Design review of a nanobody against holo-[acyl-carrier-protein] synthase

The target is holo-[acyl-carrier-protein] synthase from Actinomycetota: MILGTGVDTVSLSRFESKLAETPRLKDRLFLDIETLNNGAEASIQTLAGRFAAKEAVIKALGGEPGIEWHGIEVGKESSGKPVIWLHGETAKLALRAGVRKLHVSISHDGDVAVAFVVAEGDPQ

The starting nanobody, and first lead, is: EVQLVESGGGLVQPGRSLTLSCAASGFTFSLFWMGWYRQAPGKQRELVAAIYRTVAYDADSVKGRFTISRDNAKNSIYLQMNSLRPEDTALYYCAAFNLNSPYDYWGQGTQVTVSS

A model of the two together, with the target as the first chain:
Amino acid sequence: MILGTGVDTVSLSRFESKLAETPRLKDRLFLDIETLNNGAEASIQTLAGRFAAKEAVIKALGGEPGIEWHGIEVGKESSGKPVIWLHGETAKLALRAGVRKLHVSISHDGDVAVAFVVAEGDPQ
Amino acid sequence: EVQLVESGGGLVQPGRSLTLSCAASGFTFSLFWMGWYRQAPGKQRELVAAIYRTVAYDADSVKGRFTISRDNAKNSIYLQMNSLRPEDTALYYCAAFNLNSPYDYWGQGTQVTVSS
């Protein structure tokens, strides 16, 4: 059963400017593995999409205050399909809400990245 | 073929203890959350406890009374249930899941009845 949904958009140019202005921001938002794409440094387009996905996860989980950026890992299957991994307290919060699955879709058009998340599981 | 086989259920008096066991096969045990769900008649299935590597979760309703553990050498998880209450009466299911994967596996369940 659907327990929640989230959507978020990110401006690539604004996001790139923020990362340039604050050198440690990239490390605060992303795990080391999320800064790579197929073994190479991820583009701003990829990072913006992953950040949009993190925001969409937070919304899908109801905006709970215990959710942290490093607790949400945005990865990719070999097919290129995006996937979400949850860690630490964020994973426990999702489990308490009854969530067993997170579905994600990421798209780009022009200066915008968009992510859409569906949380599925057992109602609590 | 994936199999999850529960054991250790039964009839017990309030305040007593039980240990549930679940033996897993047919998948890479270390890559999944392993957990115990329970379902009482007329109620929704609820997560009781889960474990992934060294990280353990337990529901507020059982915190301090139930402890999940795992033995990677035996591909098994356990639920130590102490201070049992009548409201703990349910069918207990072993499960393996990943929050970001389509793969959920379920056992057949073991009945726990706390007499009152």

The site spans a target helix bearing Ala91, Lys92, Leu95 and Arg96, and strands running from Val83 to Leu86 and Arg100 to Leu102. The binder surrounds target Leu95 with hydrophobic side chains, while its CDR3 loop meets the strands. Numbering is sequential along each chain and follows no antibody scheme. All structures and effects on binding described here are computed predictions, not measurements.

The first candidate changes binder asparagine 100 to methionine in CDR3, and the modelled interaction gets much weaker. Asn100 hydrogen-bonds to the backbone of target Ile84. Methionine's side chain cannot replace that bond, which may be why the candidate has no reliable placement.

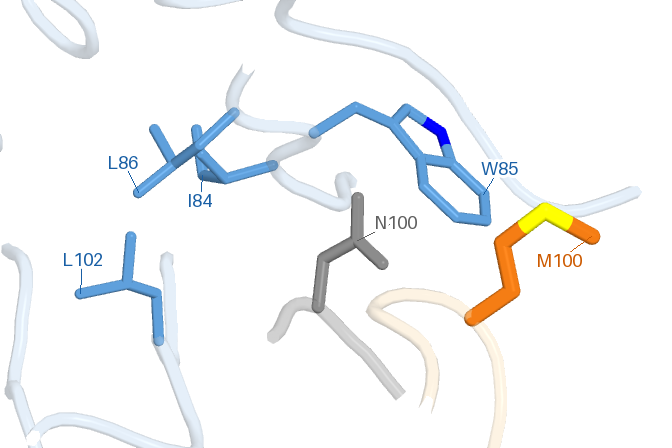
Asparagine 100 (gray) to methionine (orange), overlaid on the lead's pose, with target Ile84, Trp85, Leu86 and Leu102 in blue. Here and below, any dashes link polar atoms that lie close in one sampled model; only those that persist from model to model count as bonds in the text.

Changing tyrosine 57 to tryptophan in CDR2 greatly weakens the modelled interaction. Tyr57 lies against target Lys92, Leu95 and Arg96. With tryptophan the binding arrangement is uncertain, perhaps because the larger ring fits poorly along the helix.

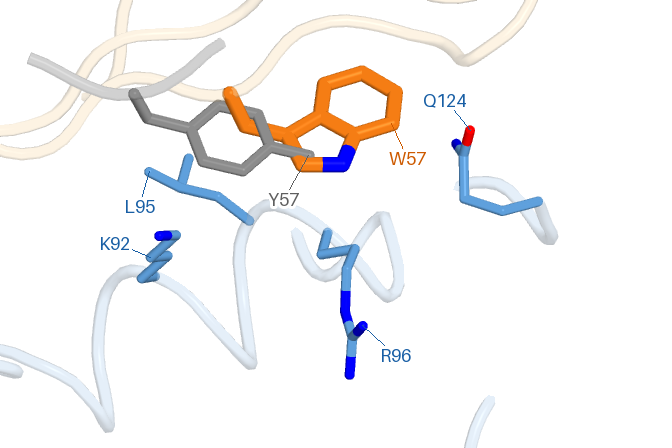
Tyrosine 57 to tryptophan, with target Lys92, Leu95 and Arg96.

With aspartate 104 to glutamine in CDR3, the modelled interaction is far weaker. Asp104 forms salt bridges with target Arg100 and Lys101. A neutral amide cannot supply that charge pairing, a likely reason no dependable complex emerges.

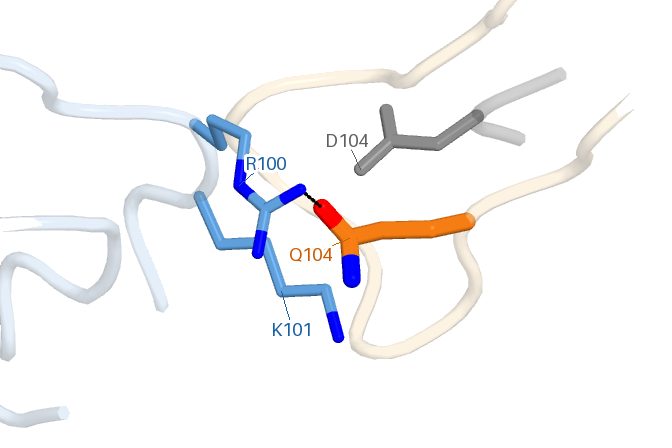
Aspartate 104 to glutamine, with target Arg100 and Lys101.

Leucine 99 to glutamine, also in CDR3, weakens the modelled interaction sharply. Leu99 rests against target Leu86 and Arg100, and its backbone hydrogen-bonds to that of target Leu102. The candidate cannot be placed with confidence, suggesting that this spot needs a nonpolar side chain.

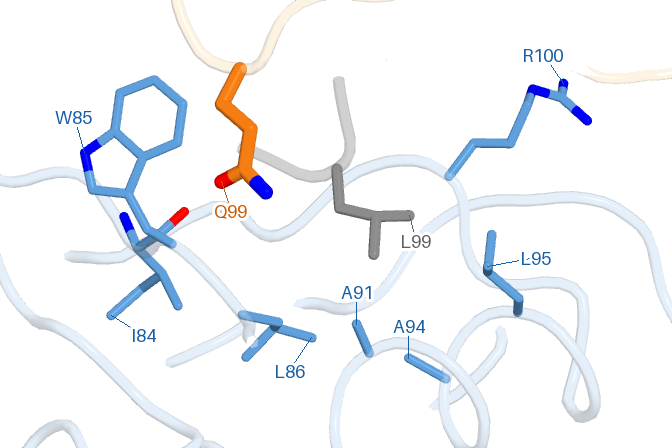
Leucine 99 to glutamine, overlaid on the lead's pose, with target Leu86, Leu95 and Arg100.

Changing leucine 99 to aspartate leaves the modelled interaction much weaker. No trustworthy pose remains. Although target Arg100 is nearby, a short, charged side chain probably cannot replace leucine's hydrophobic contact with target Leu86.

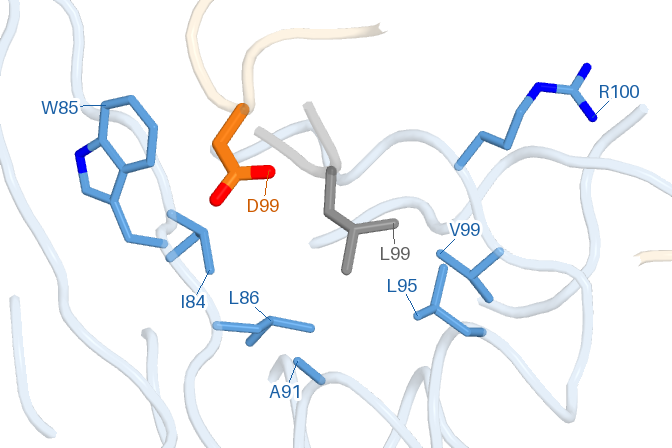
Leucine 99 to aspartate, overlaid on the lead's pose, with target Leu86, Leu95 and Arg100.

Asparagine 98 to tyrosine gives a far weaker modelled interaction. In the current lead, this CDR3 asparagine sits against target Trp85. A bulky ring may crowd the loop there, but the candidate's geometry is too uncertain to tell.

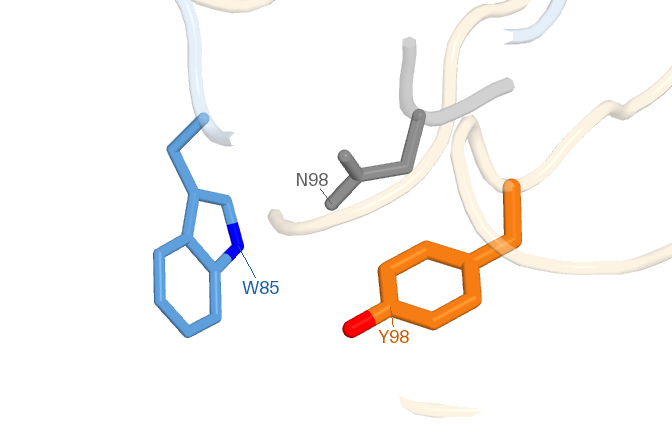
Asparagine 98 to tyrosine, with target Trp85.

One candidate combines tyrosine 57 to histidine with asparagine 100 to glycine, and its modelled interaction is much weaker. Its position on the target is unresolved. Histidine offers the target helix a smaller ring, and glycine has no side chain to bond with target Ile84, so either could be responsible.

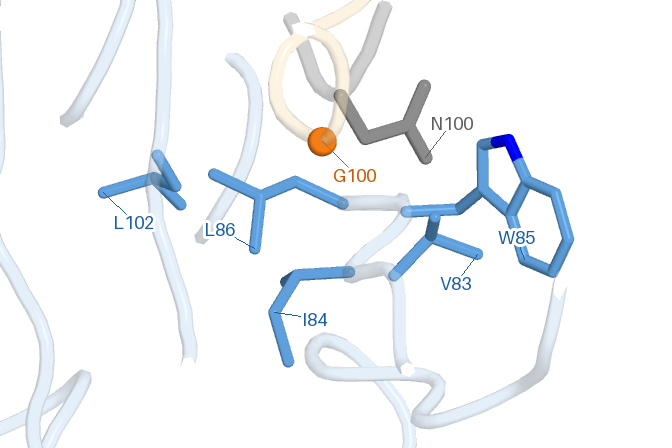
Asparagine 100 to glycine, with target Val83, Ile84 and Trp85.

With tryptophan 33 to threonine in CDR1, the modelled interaction gets stronger, and this becomes the current lead. Trp33 lies against target Ala91 and Leu95, whereas threonine only grazes Leu95. Reduced contact does not itself explain the gain, though the smaller residue may relieve crowding.

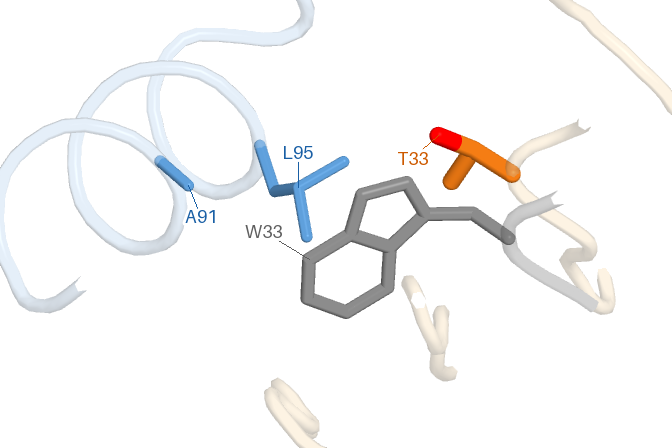
Tryptophan 33 to threonine, with target Ala91 and Leu95.

On that lead, alanine 50 to arginine in CDR2 makes the modelled interaction far weaker. Ala50 sits against target Leu95. A long, charged side chain probably fits this hydrophobic spot poorly, and the candidate finds no reliable pose.

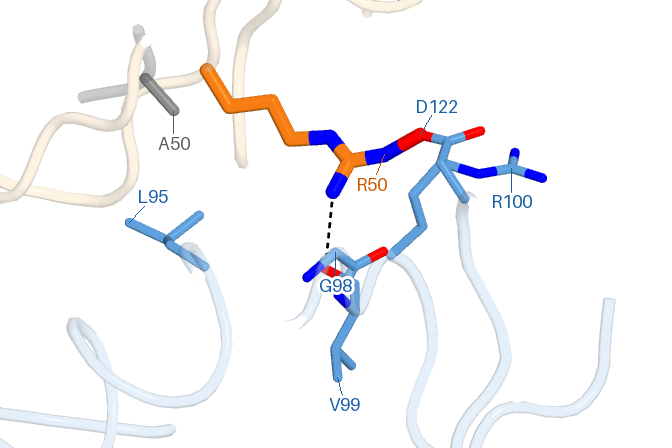
Alanine 50 to arginine, with target Leu95, Arg100 and Asp122.

Serine 101 to alanine and tyrosine 103 to lysine, made together in CDR3, strengthen the modelled interaction, and both enter the current lead. Binder residue 101 keeps its backbone hydrogen bond to target Lys101, while residue 103 goes from a similar bond to marginal contact. These contacts do not explain the improvement, and this comparison cannot separate the substitutions.

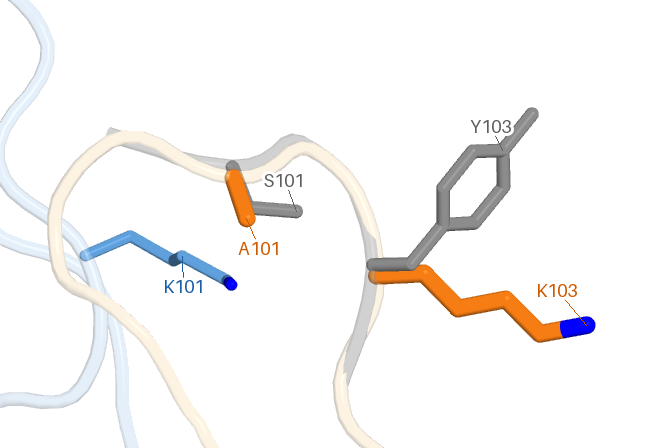
Serine 101 to alanine and tyrosine 103 to lysine, with target Lys101.

Changing phenylalanine 97 to tryptophan in CDR3 yields a stronger modelled interaction and is carried forward. Both rings contact target Leu95 and Arg100, and binder framework Tyr37 now gains a hydrogen bond to that arginine. The larger ring may fill the space better and help position it.

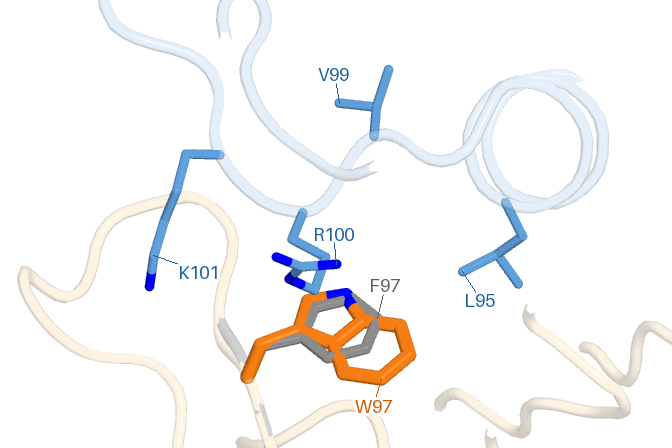
Phenylalanine 97 to tryptophan, with target Leu95 and Arg100.

When proline 102 to tyrosine is paired with aspartate 104 to asparagine, the modelled interaction gets much weaker. Binder residue 102 only brushes target Lys101 in either form, while Asn104 replaces the salt bridges to target Arg100 and Lys101 with hydrogen bonds. Binder Tyr37 loses its bond to target Arg100, and framework Arg45 its salt bridge to target Asp122. The missing charge is a plausible cause, though it is not isolated here.

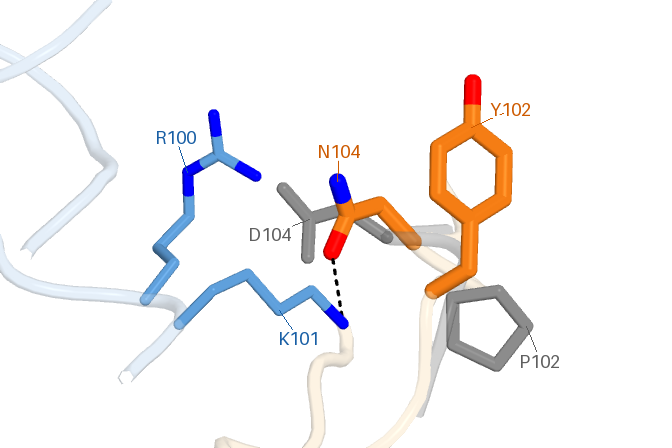
Proline 102 to tyrosine and aspartate 104 to asparagine, with target Arg100 and Lys101.

Aspartate 104 to glutamine, now made alone on the current lead, greatly weakens the modelled interaction. Gln104 touches and hydrogen-bonds to target Arg100 but forms no salt bridges. Binder Tyr37 switches its bond from target Arg100 to Asp122, and binder Arg45 loses both its pairing with Asp122 and its unfavorable closeness to Arg100. Hydrogen bonding apparently cannot stand in for the charge.

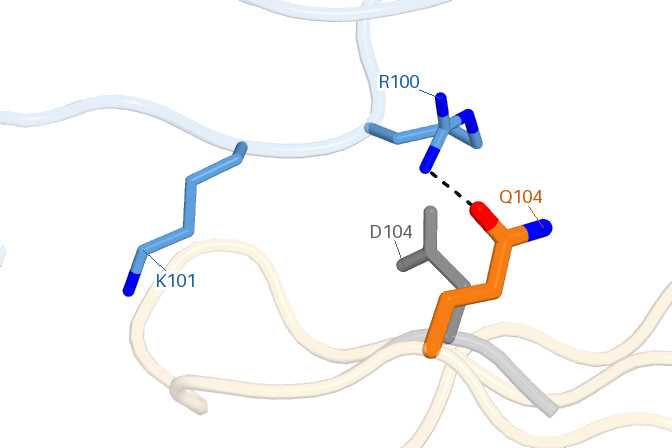
Aspartate 104 to glutamine, with target Arg100 and Lys101.

Returning lysine 103 to tyrosine leaves the modelled interaction essentially unchanged, so the current lead keeps Lys103. In this comparison both residues bond to target Lys101 through their backbone, which may be why the side chain matters little. This suggests that Ala101 supplies the earlier paired gain, although Trp97 is now present too.

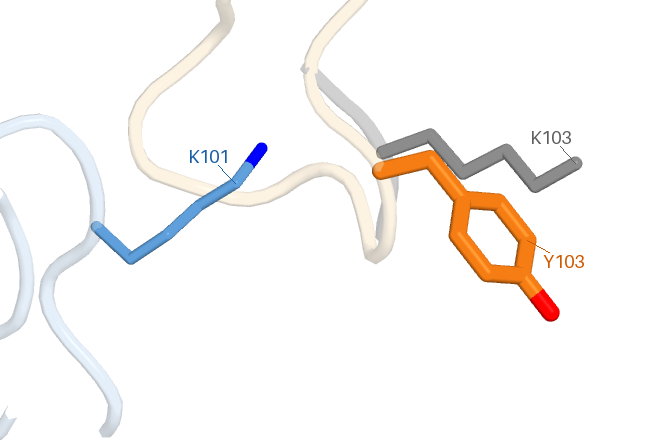
Lysine 103 to tyrosine, with target Lys101.

With aspartate 104 to serine, the modelled interaction becomes far weaker. Serine hydrogen-bonds to target Arg100, but the salt bridges disappear, as do the backbone bonds from binder Asn98, Ala101 and Lys103 to target Lys101. Aspartate may therefore also hold that lysine where the loop can reach it.

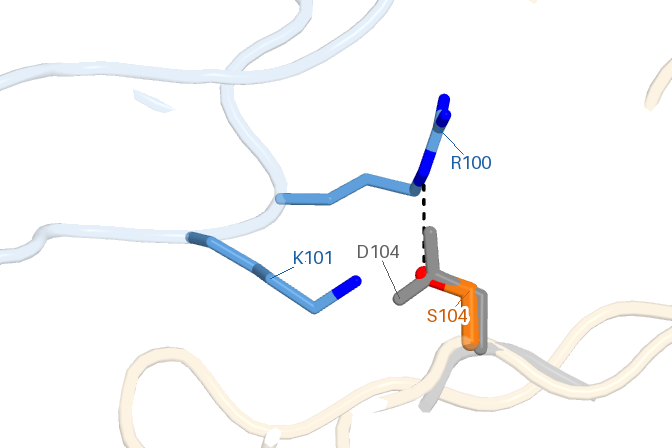
Aspartate 104 to serine, with target Arg100 and Lys101.

Leucine 99 to proline produces a much weaker modelled interaction. The backbone bond to target Leu102 survives, but packing against target Leu86, Arg100, Lys101 and Leu102 gives way to contact with Trp85 and Lys101. Proline's compact ring probably cannot fill the space leucine occupies.

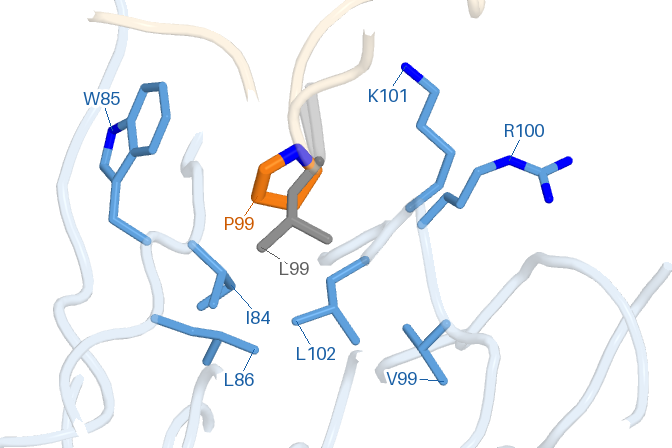
Leucine 99 to proline, with target Trp85, Leu86, Lys101 and Leu102.

Changing valine 55 to threonine in CDR2 keeps the modelled interaction about level, and the current lead retains valine. Val55 contacts target Gly88 and Lys92, while the similarly shaped threonine keeps only Lys92. The glycine contact seems to contribute little.

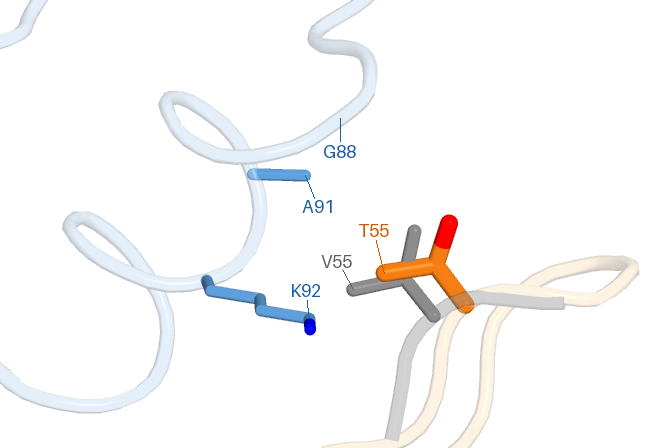
Valine 55 to threonine, with target Gly88, Ala91 and Lys92.

Leucine 99 to lysine weakens the modelled interaction severely. The candidate has no dependable pose. Lysine brings a positive charge toward target Leu86 and Leu102, beside the target's own Arg100 and Lys101, so both burial and repulsion may count against it.

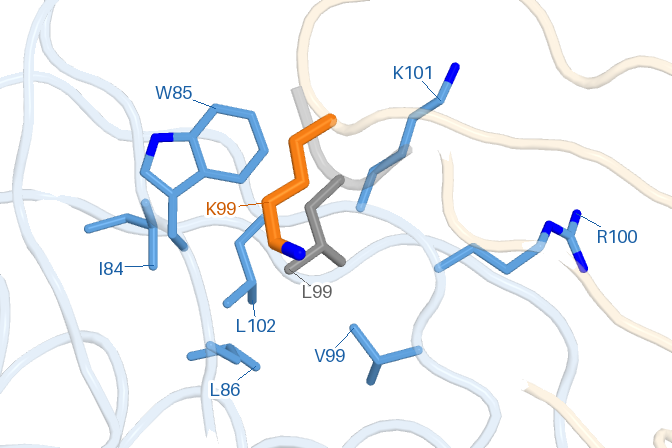
Leucine 99 to lysine, with target Leu86, Arg100, Lys101 and Leu102.

The best design combines tryptophan 33 to threonine, phenylalanine 97 to tryptophan, serine 101 to alanine and tyrosine 103 to lysine. Its modelled interaction is far stronger than that of the starting nanobody, and its interface is predicted with confidence.

Its sequence is: EVQLVESGGGLVQPGRSLTLSCAASGFTFSLFTMGWYRQAPGKQRELVAAIYRTVAYDADSVKGRFTISRDNAKNSIYLQMNSLRPEDTALYYCAAWNLNAPKDYWGQGTQVTVSS

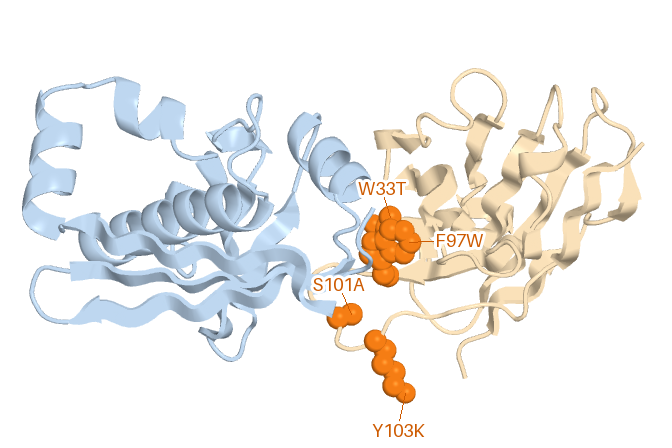
The whole final complex, with the target pale blue, the binder pale orange and side chains that differ from the start as orange spheres.

Along the target's strands, the predictions favor a binder with leucine at 99 for hydrophobic packing, asparagine at 100 to bond with the backbone of target Ile84, and negatively charged aspartate at 104 to pair with target Arg100 and Lys101. Around target Leu95, they favor tyrosine at binder position 57 and tryptophan at 97, alongside small residues, threonine at 33 and alanine at 50. Alanine appears preferable to serine at binder position 101, while 103 accepts lysine or tyrosine and 55 accepts valine or threonine.

In the binder, the predictions disfavor neutral replacements at 104, polar or charged residues or proline at 99, and methionine at 100. They also argue against the larger side chains tried at three other positions: arginine at 50, tryptophan at 57 and tyrosine at 98.